# Mutating a minibinder against a TIGR02647 family protein

The target is a TIGR02647 family protein from Pseudomonadota.

Target sequence: MPYTKDIVEELNILVRYNLATTQEGIKIHKTASPETIAATHRLFEKGLVSQDDGGYLTNLGIETAKQAQTVLDILTPA

Starting binder sequence: PPPNASKIYVHPRPAYDSDVLDEVYDYLVDEKGFTQDEVNEIFRKYGRMKPPGEKLSIKAIDEFLAQQ

All structures and changes in binding described here come from computer predictions, with none measured in an experiment.

## Variant 1: Y9Q

The starting design is the first reference. In its first strand, Y9 forms a backbone hydrogen bond with target K27 and rests against K27 and H29.

For this binder, Y9Q is predicted to hinder binding severely, so the reference stays. The variant cannot be placed reliably on the target. Glutamine can make the same backbone bond, which suggests that the aromatic side chain is what the interface misses.

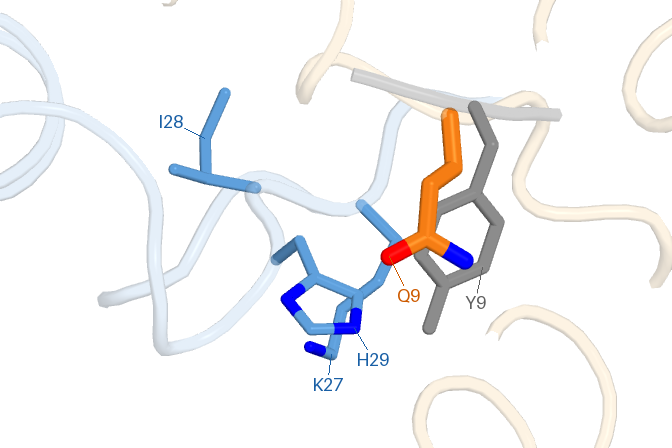
Y9Q beside target K27, I28 and H29, with the old side chain in gray, the new one in orange and target residues in blue. In every panel, a dashed line is a polar contact in that particular model; some don't hold up in repeat predictions, and the text doesn't count them.

## Variant 2: H11A

Farther along that strand, binder H11 pairs its backbone with target G25 and touches G25 and I26.

With H11A, the binder is expected to hold the target more strongly, and this variant becomes the reference. Alanine keeps the same contacts, so they do not explain the gain. A small side chain may simply fit more easily where the two backbones meet.

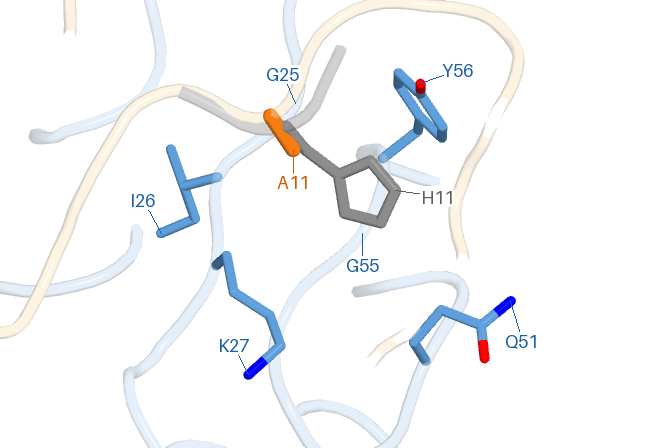
H11A among target G25, I26, K27, Q51, G55 and Y56.

## Variant 3: P12L+D26W

Binder P12 lies in a loop and only grazes target Y56. D26, in the binder's first helix, sits against target H29 and hydrogen-bonds to it.

The prediction marks P12L+D26W as probably a far worse binder, and both mutations are dropped. No dependable bound structure emerges. Tryptophan might crowd H29, or losing proline might loosen the loop, but the two effects cannot be separated here.

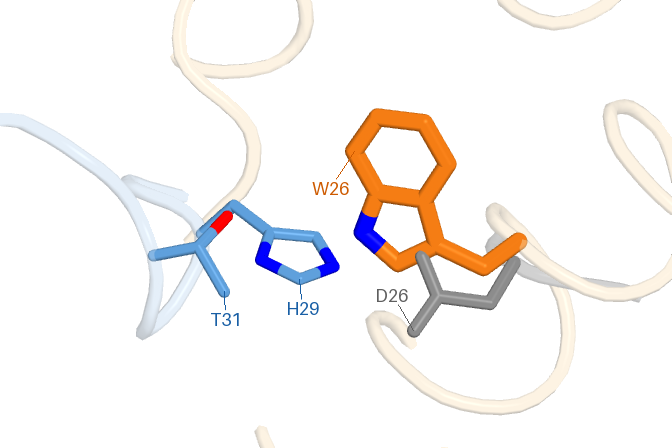
D26W near target H29 and T31, with the variant overlaid on the earlier design's pose.

## Variant 4: R13T

Binder R13, a loop residue, leans on target Q23, while its backbone hydrogen-bonds to target Y56.

With R13T, predicted affinity improves over the reference, and the mutation is carried forward with H11A. Threonine only brushes Y56, so no new contact accounts for the result. Possibly a long, flexible, charged arginine costs more to hold in place than its contacts repay.

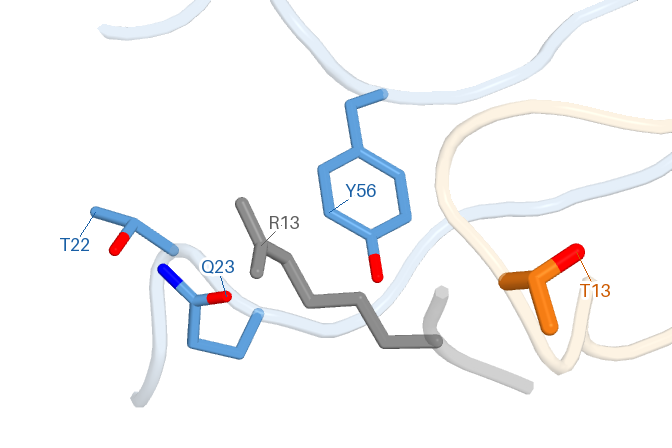
R13T next to target T22, Q23 and Y56.

## Variant 5: P1H+Y16F

The binder's terminal P1 has no lasting contact with the target. Its loop residue Y16 nestles among target K27, Q51, D53 and G55, hydrogen-bonding to D53 and the backbone of G55.

Modelled binding of P1H+Y16F is about level with the reference, which is kept. H1 also stays free. F16 touches the same neighbors and trades the tyrosine's hydrogen bonds for one from its backbone to Q51. The ring therefore seems able to serve without its hydroxyl.

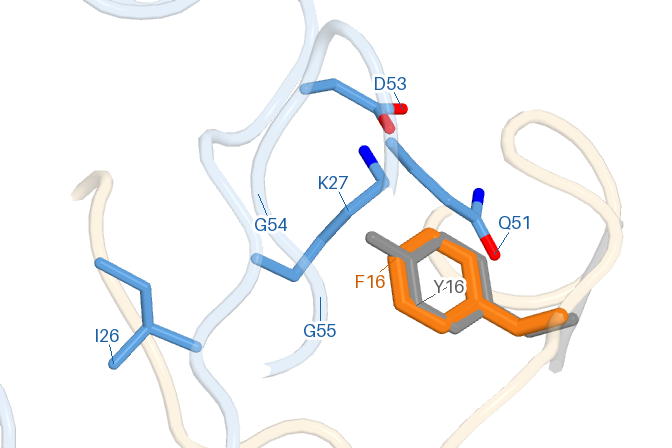
Y16F surrounded by target I26, K27, Q51, D53, G54 and G55.

## Variant 6: S6D+P14G

Both positions lie in binder loops. S6 makes no consistent contact with the target, and P14 rests on target Y56.

Against this target, S6D+P14G is predicted to be strongly favorable, and it becomes the reference. D6 forms a salt bridge with target R16, while G14 hardly reaches Y56. Nearby, binder I8 gains contact with target T36, the backbone of binder P12 bonds to Y56, and binder T13 pairs its backbone with target Q23. Binder I8 and A11 both lose contact with target I26.

The charge pair may anchor one end of the strand while glycine lets the loop at the other end settle, though this variant cannot divide the credit.

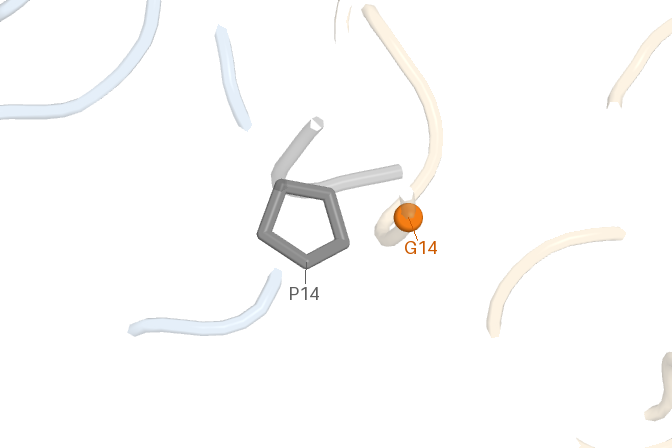
P14G with the old binder overlaid on the new pose and no target residue near enough to draw.

## Variant 7: D6L+Y9D

Binder D6 holds the salt bridge to target R16, and binder Y9 lies along target K27 and H29.

For this binder, D6L+Y9D greatly hinders predicted binding and is set aside. L6 only skims target residues I26 through H29. D9 loses the pairing with K27 and ends up beside target E24, another negative charge. Binder I8 also loses its backbone bond to R16 and its contact with target T36. Removing a charge pair and an aromatic surface together probably displaces the strand.

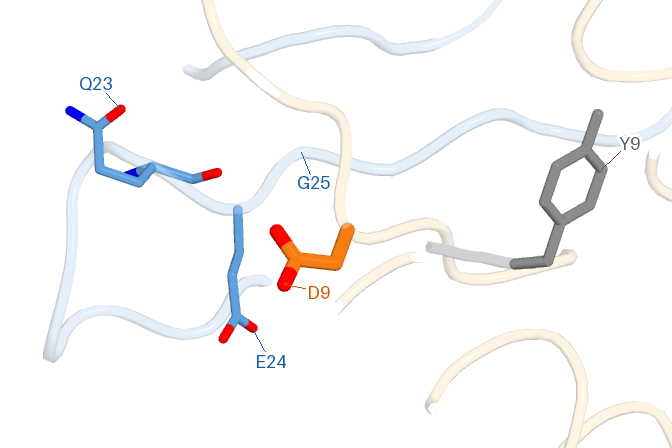
Y9D near target Q23, E24 and G25, with the old binder overlaid on the new pose.

## Variant 8: I8D+A11Q

In the binder strand, I8 fits against target R16, I28 and T36, with a backbone hydrogen bond to R16. Binder A11 pairs with target G25.

If the binder carries I8D+A11Q, it is expected to bind far less strongly, so the reference stands. D8 forms a salt bridge with R16 and touches target I26, but leaves I28 and T36. Q11 keeps the G25 pairing and also reaches I26, while binder T13 detaches from target Q23. Putting a charge in a partly nonpolar site is a plausible cost, and renewed bulk at position 11 may add to it.

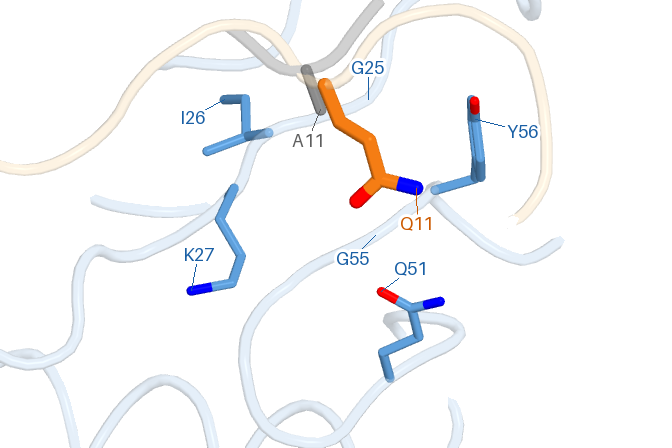
A11Q among target G25, I26, K27, Q51, G55 and Y56.

## Variant 9: T13S

Binder T13 sits against target Q23, with backbone pairing and a further hydrogen bond.

With T13S, predicted affinity is roughly retained, and the reference keeps threonine. Serine preserves the packing and backbone pairing but lacks the additional bond. Either small polar residue appears to suit this loop.

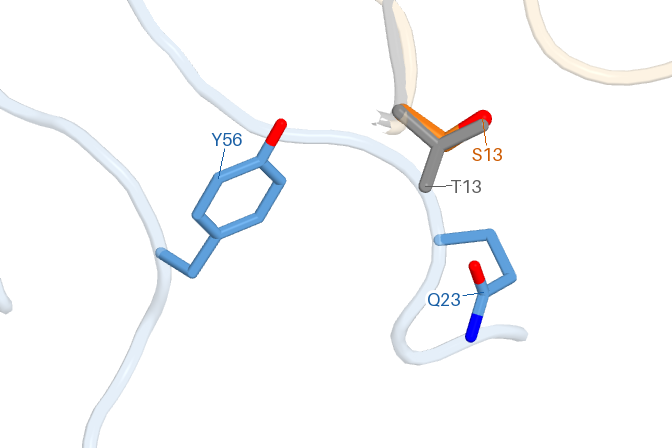
T13S beside target Q23 and Y56.

## Variant 10: D22S

From the binder's first helix, D22 forms a salt bridge with target K27, touches H29 and hydrogen-bonds to the backbone of K30.

Computed binding of D22S shows a loss relative to the reference, so aspartate stays. Serine makes only glancing contact with K27 and H29. Binder Y16 also loses its K27 contact and its bond to target G55, and binder D26 no longer packs against H29. The carboxylate probably helps seat this whole face of the binder.

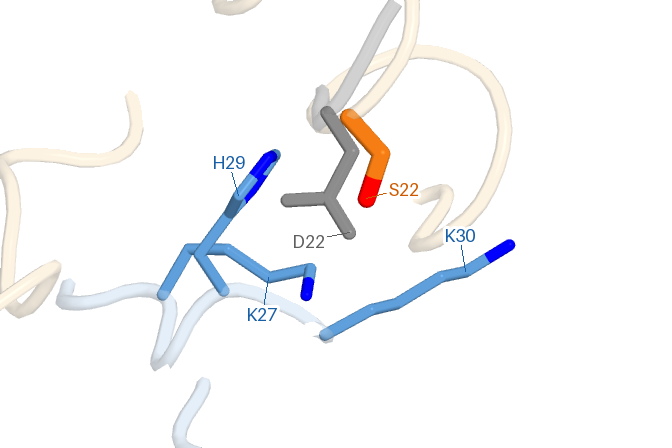
D22S facing target K27, H29 and K30.

## Variant 11: I8E+L21Q

Binder I8 contacts target R16, I28 and T36, while L21, in the binder's first helix, rests against target K27.

The prediction for I8E+L21Q is strongly unfavorable, and neither mutation is kept. E8 gains a salt bridge with R16 and still touches I28, but loses T36. Q21 remains against K27, and binder T13 comes away from target Q23. Both mutations replace hydrophobic side chains with polar ones, so the cost of shedding water may outweigh the new charge pair.

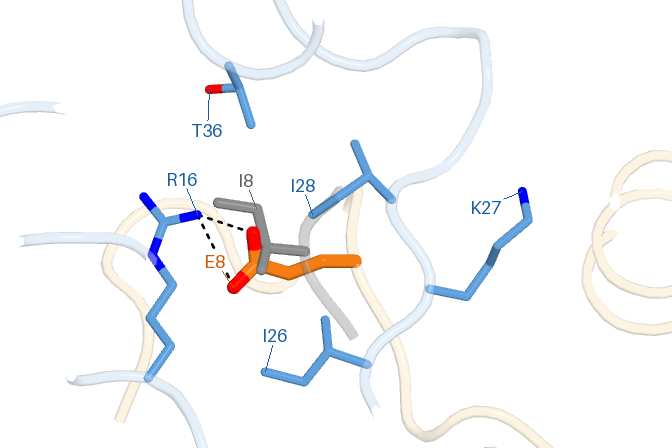
I8E with target R16, I26, K27, I28 and T36.

## Variant 12: K7I+D22E

Just before the binder strand, K7 pairs its backbone with target H29, touches H29 and A32, and hydrogen-bonds to T31. Binder D22 engages target K27, H29 and K30.

For this binder, K7I+D22E is predicted to hinder binding greatly, leaving the reference unchanged. I7 holds H29 but loses T31 and A32. E22 keeps the aspartate's interactions, yet approaches the like charge of target D53. Binder D6 leaves target R16 for S33 and T36, and binder D26 stops packing against H29. Repulsion and lost polar contacts could both contribute.

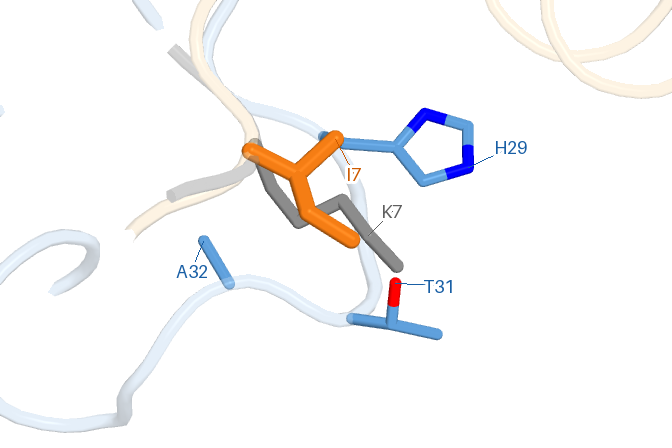
K7I next to target H29, T31 and A32.

## Variant 13: K7R

Here binder K7, with its contacts to target H29, T31 and A32, changes alone.

With K7R, the binder is expected to bind about as strongly, and the reference retains lysine. Arginine preserves the backbone pairing and the T31 hydrogen bond, adding some packing against T31. A long side chain with a hydrogen-bond donor at its tip seems sufficient.

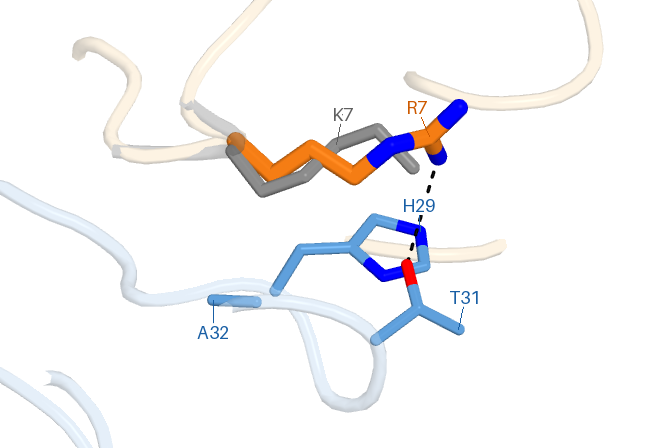
K7R alongside target H29, T31 and A32.

## Variant 14: Y9N+D22E

Binder Y9 and D22 both contact target K27 and H29, one from the strand and the other from the helix.

Y9N+D22E is modelled as probably a much poorer binder and is discarded. N9 keeps the backbone pairing and hydrogen-bonds to H29, but no longer packs against K27. E22 retains its salt bridge. Binder D19 gains one with target K30, whereas binder D26 loses H29 and binder K7 loses its bond to target T31.

Losing the ring is a likely cause, given Y9Q. D22E never appears alone, so its share is uncertain.

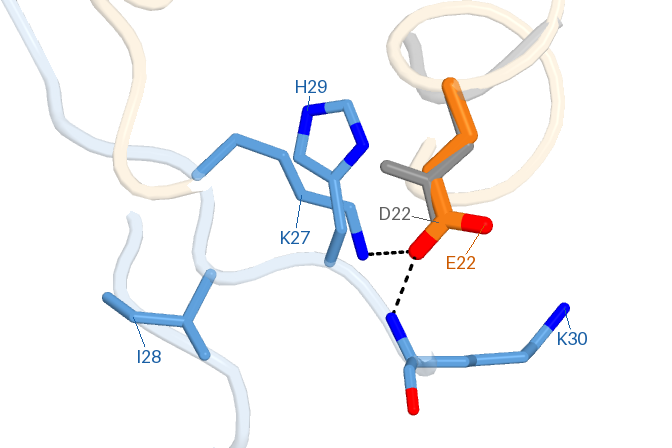
D22E near target K27, I28, H29 and K30.

## Variant 15: D6E

The loop residue D6 of the binder pairs with target R16. Glutamate offers the same charge on a side chain one carbon longer.

With D6E, predicted affinity falls below that of the reference, so D6 remains. The salt bridge survives and binder A11 gains contact with target I26, which leaves the decline unexplained by contacts. The more flexible glutamate may be costlier to fix in position.

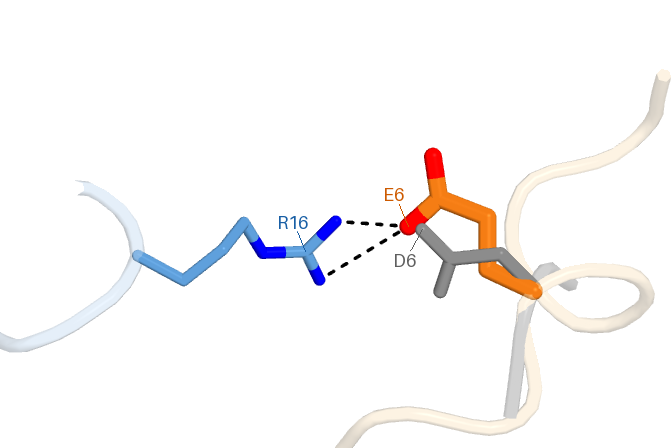
D6E opposite target R16.

## Variant 16: I8W

Binder I8 occupies the space between target R16, I28 and T36. Tryptophan is also hydrophobic, but much larger.

Modelled binding of I8W shows a loss against the reference, and isoleucine is retained. W8 touches target R16, I26 and I28, giving up T36 and the backbone bond to R16. Binder N4 and A5 gain backbone bonds to target S33 and T36, respectively, while binder T13 loses its bonds to target Q23. The bulky ring probably shifts the strand and its flanking loops.

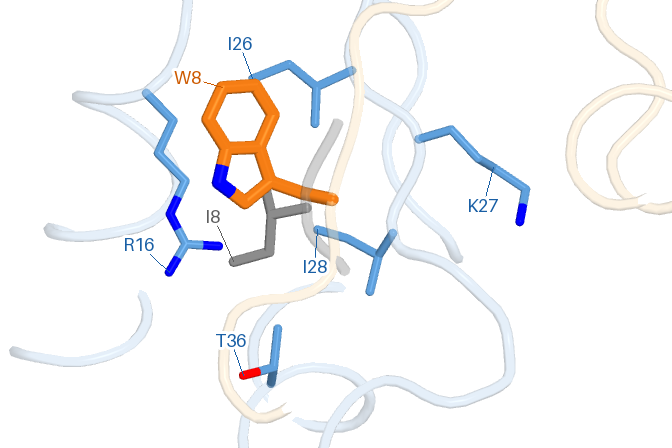
I8W among target R16, I26, K27, I28 and T36.

## Variant 17: D6N

Binder D6, the salt-bridge partner of target R16, changes to an uncharged residue of similar size.

D6N is predicted to be unfavorable and is not adopted. N6 finds no stable partner, and binder T13 loses its hydrogen bonds to target Q23. Binder N4 bonds to target T36, and binder I8 and A11 touch target I26, apparently without compensating. This single mutation supports a role for negative charge at position 6, although D6E suggests that length matters too.

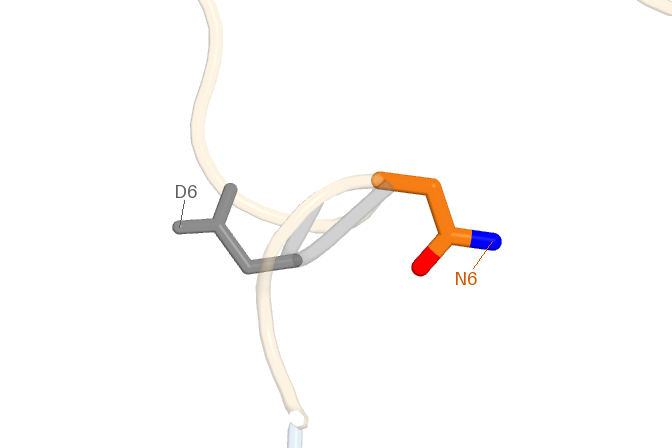
D6N with the old binder overlaid on the new pose and no target residue within drawing range.

## Variant 18: I8V

Binder I8, lodged against target R16, I28 and T36, becomes one carbon smaller while staying branched and nonpolar.

For this binder, I8V is predicted to be about neutral, so the reference stays. Valine keeps R16 and I28, including the backbone bond, and loses T36. That last contact appears dispensable when the rest of the fit is preserved.

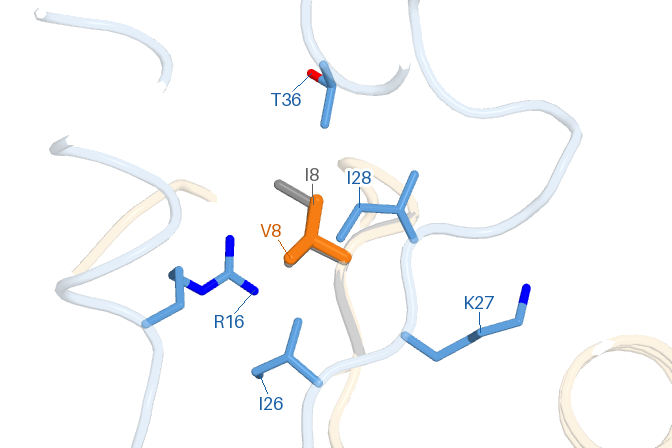
I8V beside target R16, I26, K27, I28 and T36.

## The final design: S6D+H11A+R13T+P14G

The best design in the series is variant 6, which carries these four mutations and is predicted to bind far better than the start. Its interface is modelled with confidence.

Final binder sequence: PPPNADKIYVAPTGAYDSDVLDEVYDYLVDEKGFTQDEVNEIFRKYGRMKPPGEKLSIKAIDEFLAQQ

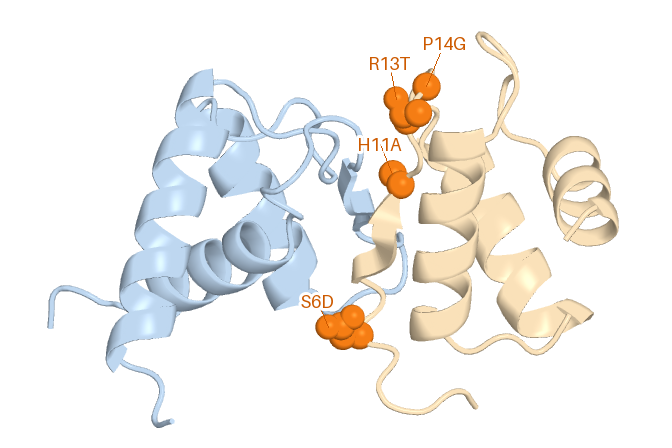
The whole final complex, with the target in pale blue, the binder in pale orange and side chains that differ from the start as orange spheres.

## What this target wants from a binder

The predictions favor a binder that pairs its backbone along the target's strand and adjoining loops, with binder positions 7, 9, 11 and 13 meeting target H29, K27, G25 and Q23. Along this stretch they favor lysine or arginine at 7, isoleucine or valine at 8, tyrosine at 9, a small alanine at 11, and threonine or serine at 13. Aspartate at 6, facing target R16, outranks both glutamate and asparagine. Glycine at 14 accompanies the largest predicted gain, though its own contribution is unknown.

Beyond that stretch, the predictions favor aspartate at binder position 22 against target K27, and accept tyrosine or phenylalanine at 16. Binder S18, L21, Y25 and D26 add contacts with target D53, K27 and H29, and binder R44 forms a salt bridge with target E24, but none of these is varied alone.

The clearest things to avoid are losing the ring at binder position 9, oversizing position 8, lengthening the acid at 6, and removing the charge at 6 or 22. Acids at 8 are also suspect, although they appear only in double mutants. Both form a new salt bridge in variants predicted to bind far worse, so an added contact needs to be weighed against what it displaces.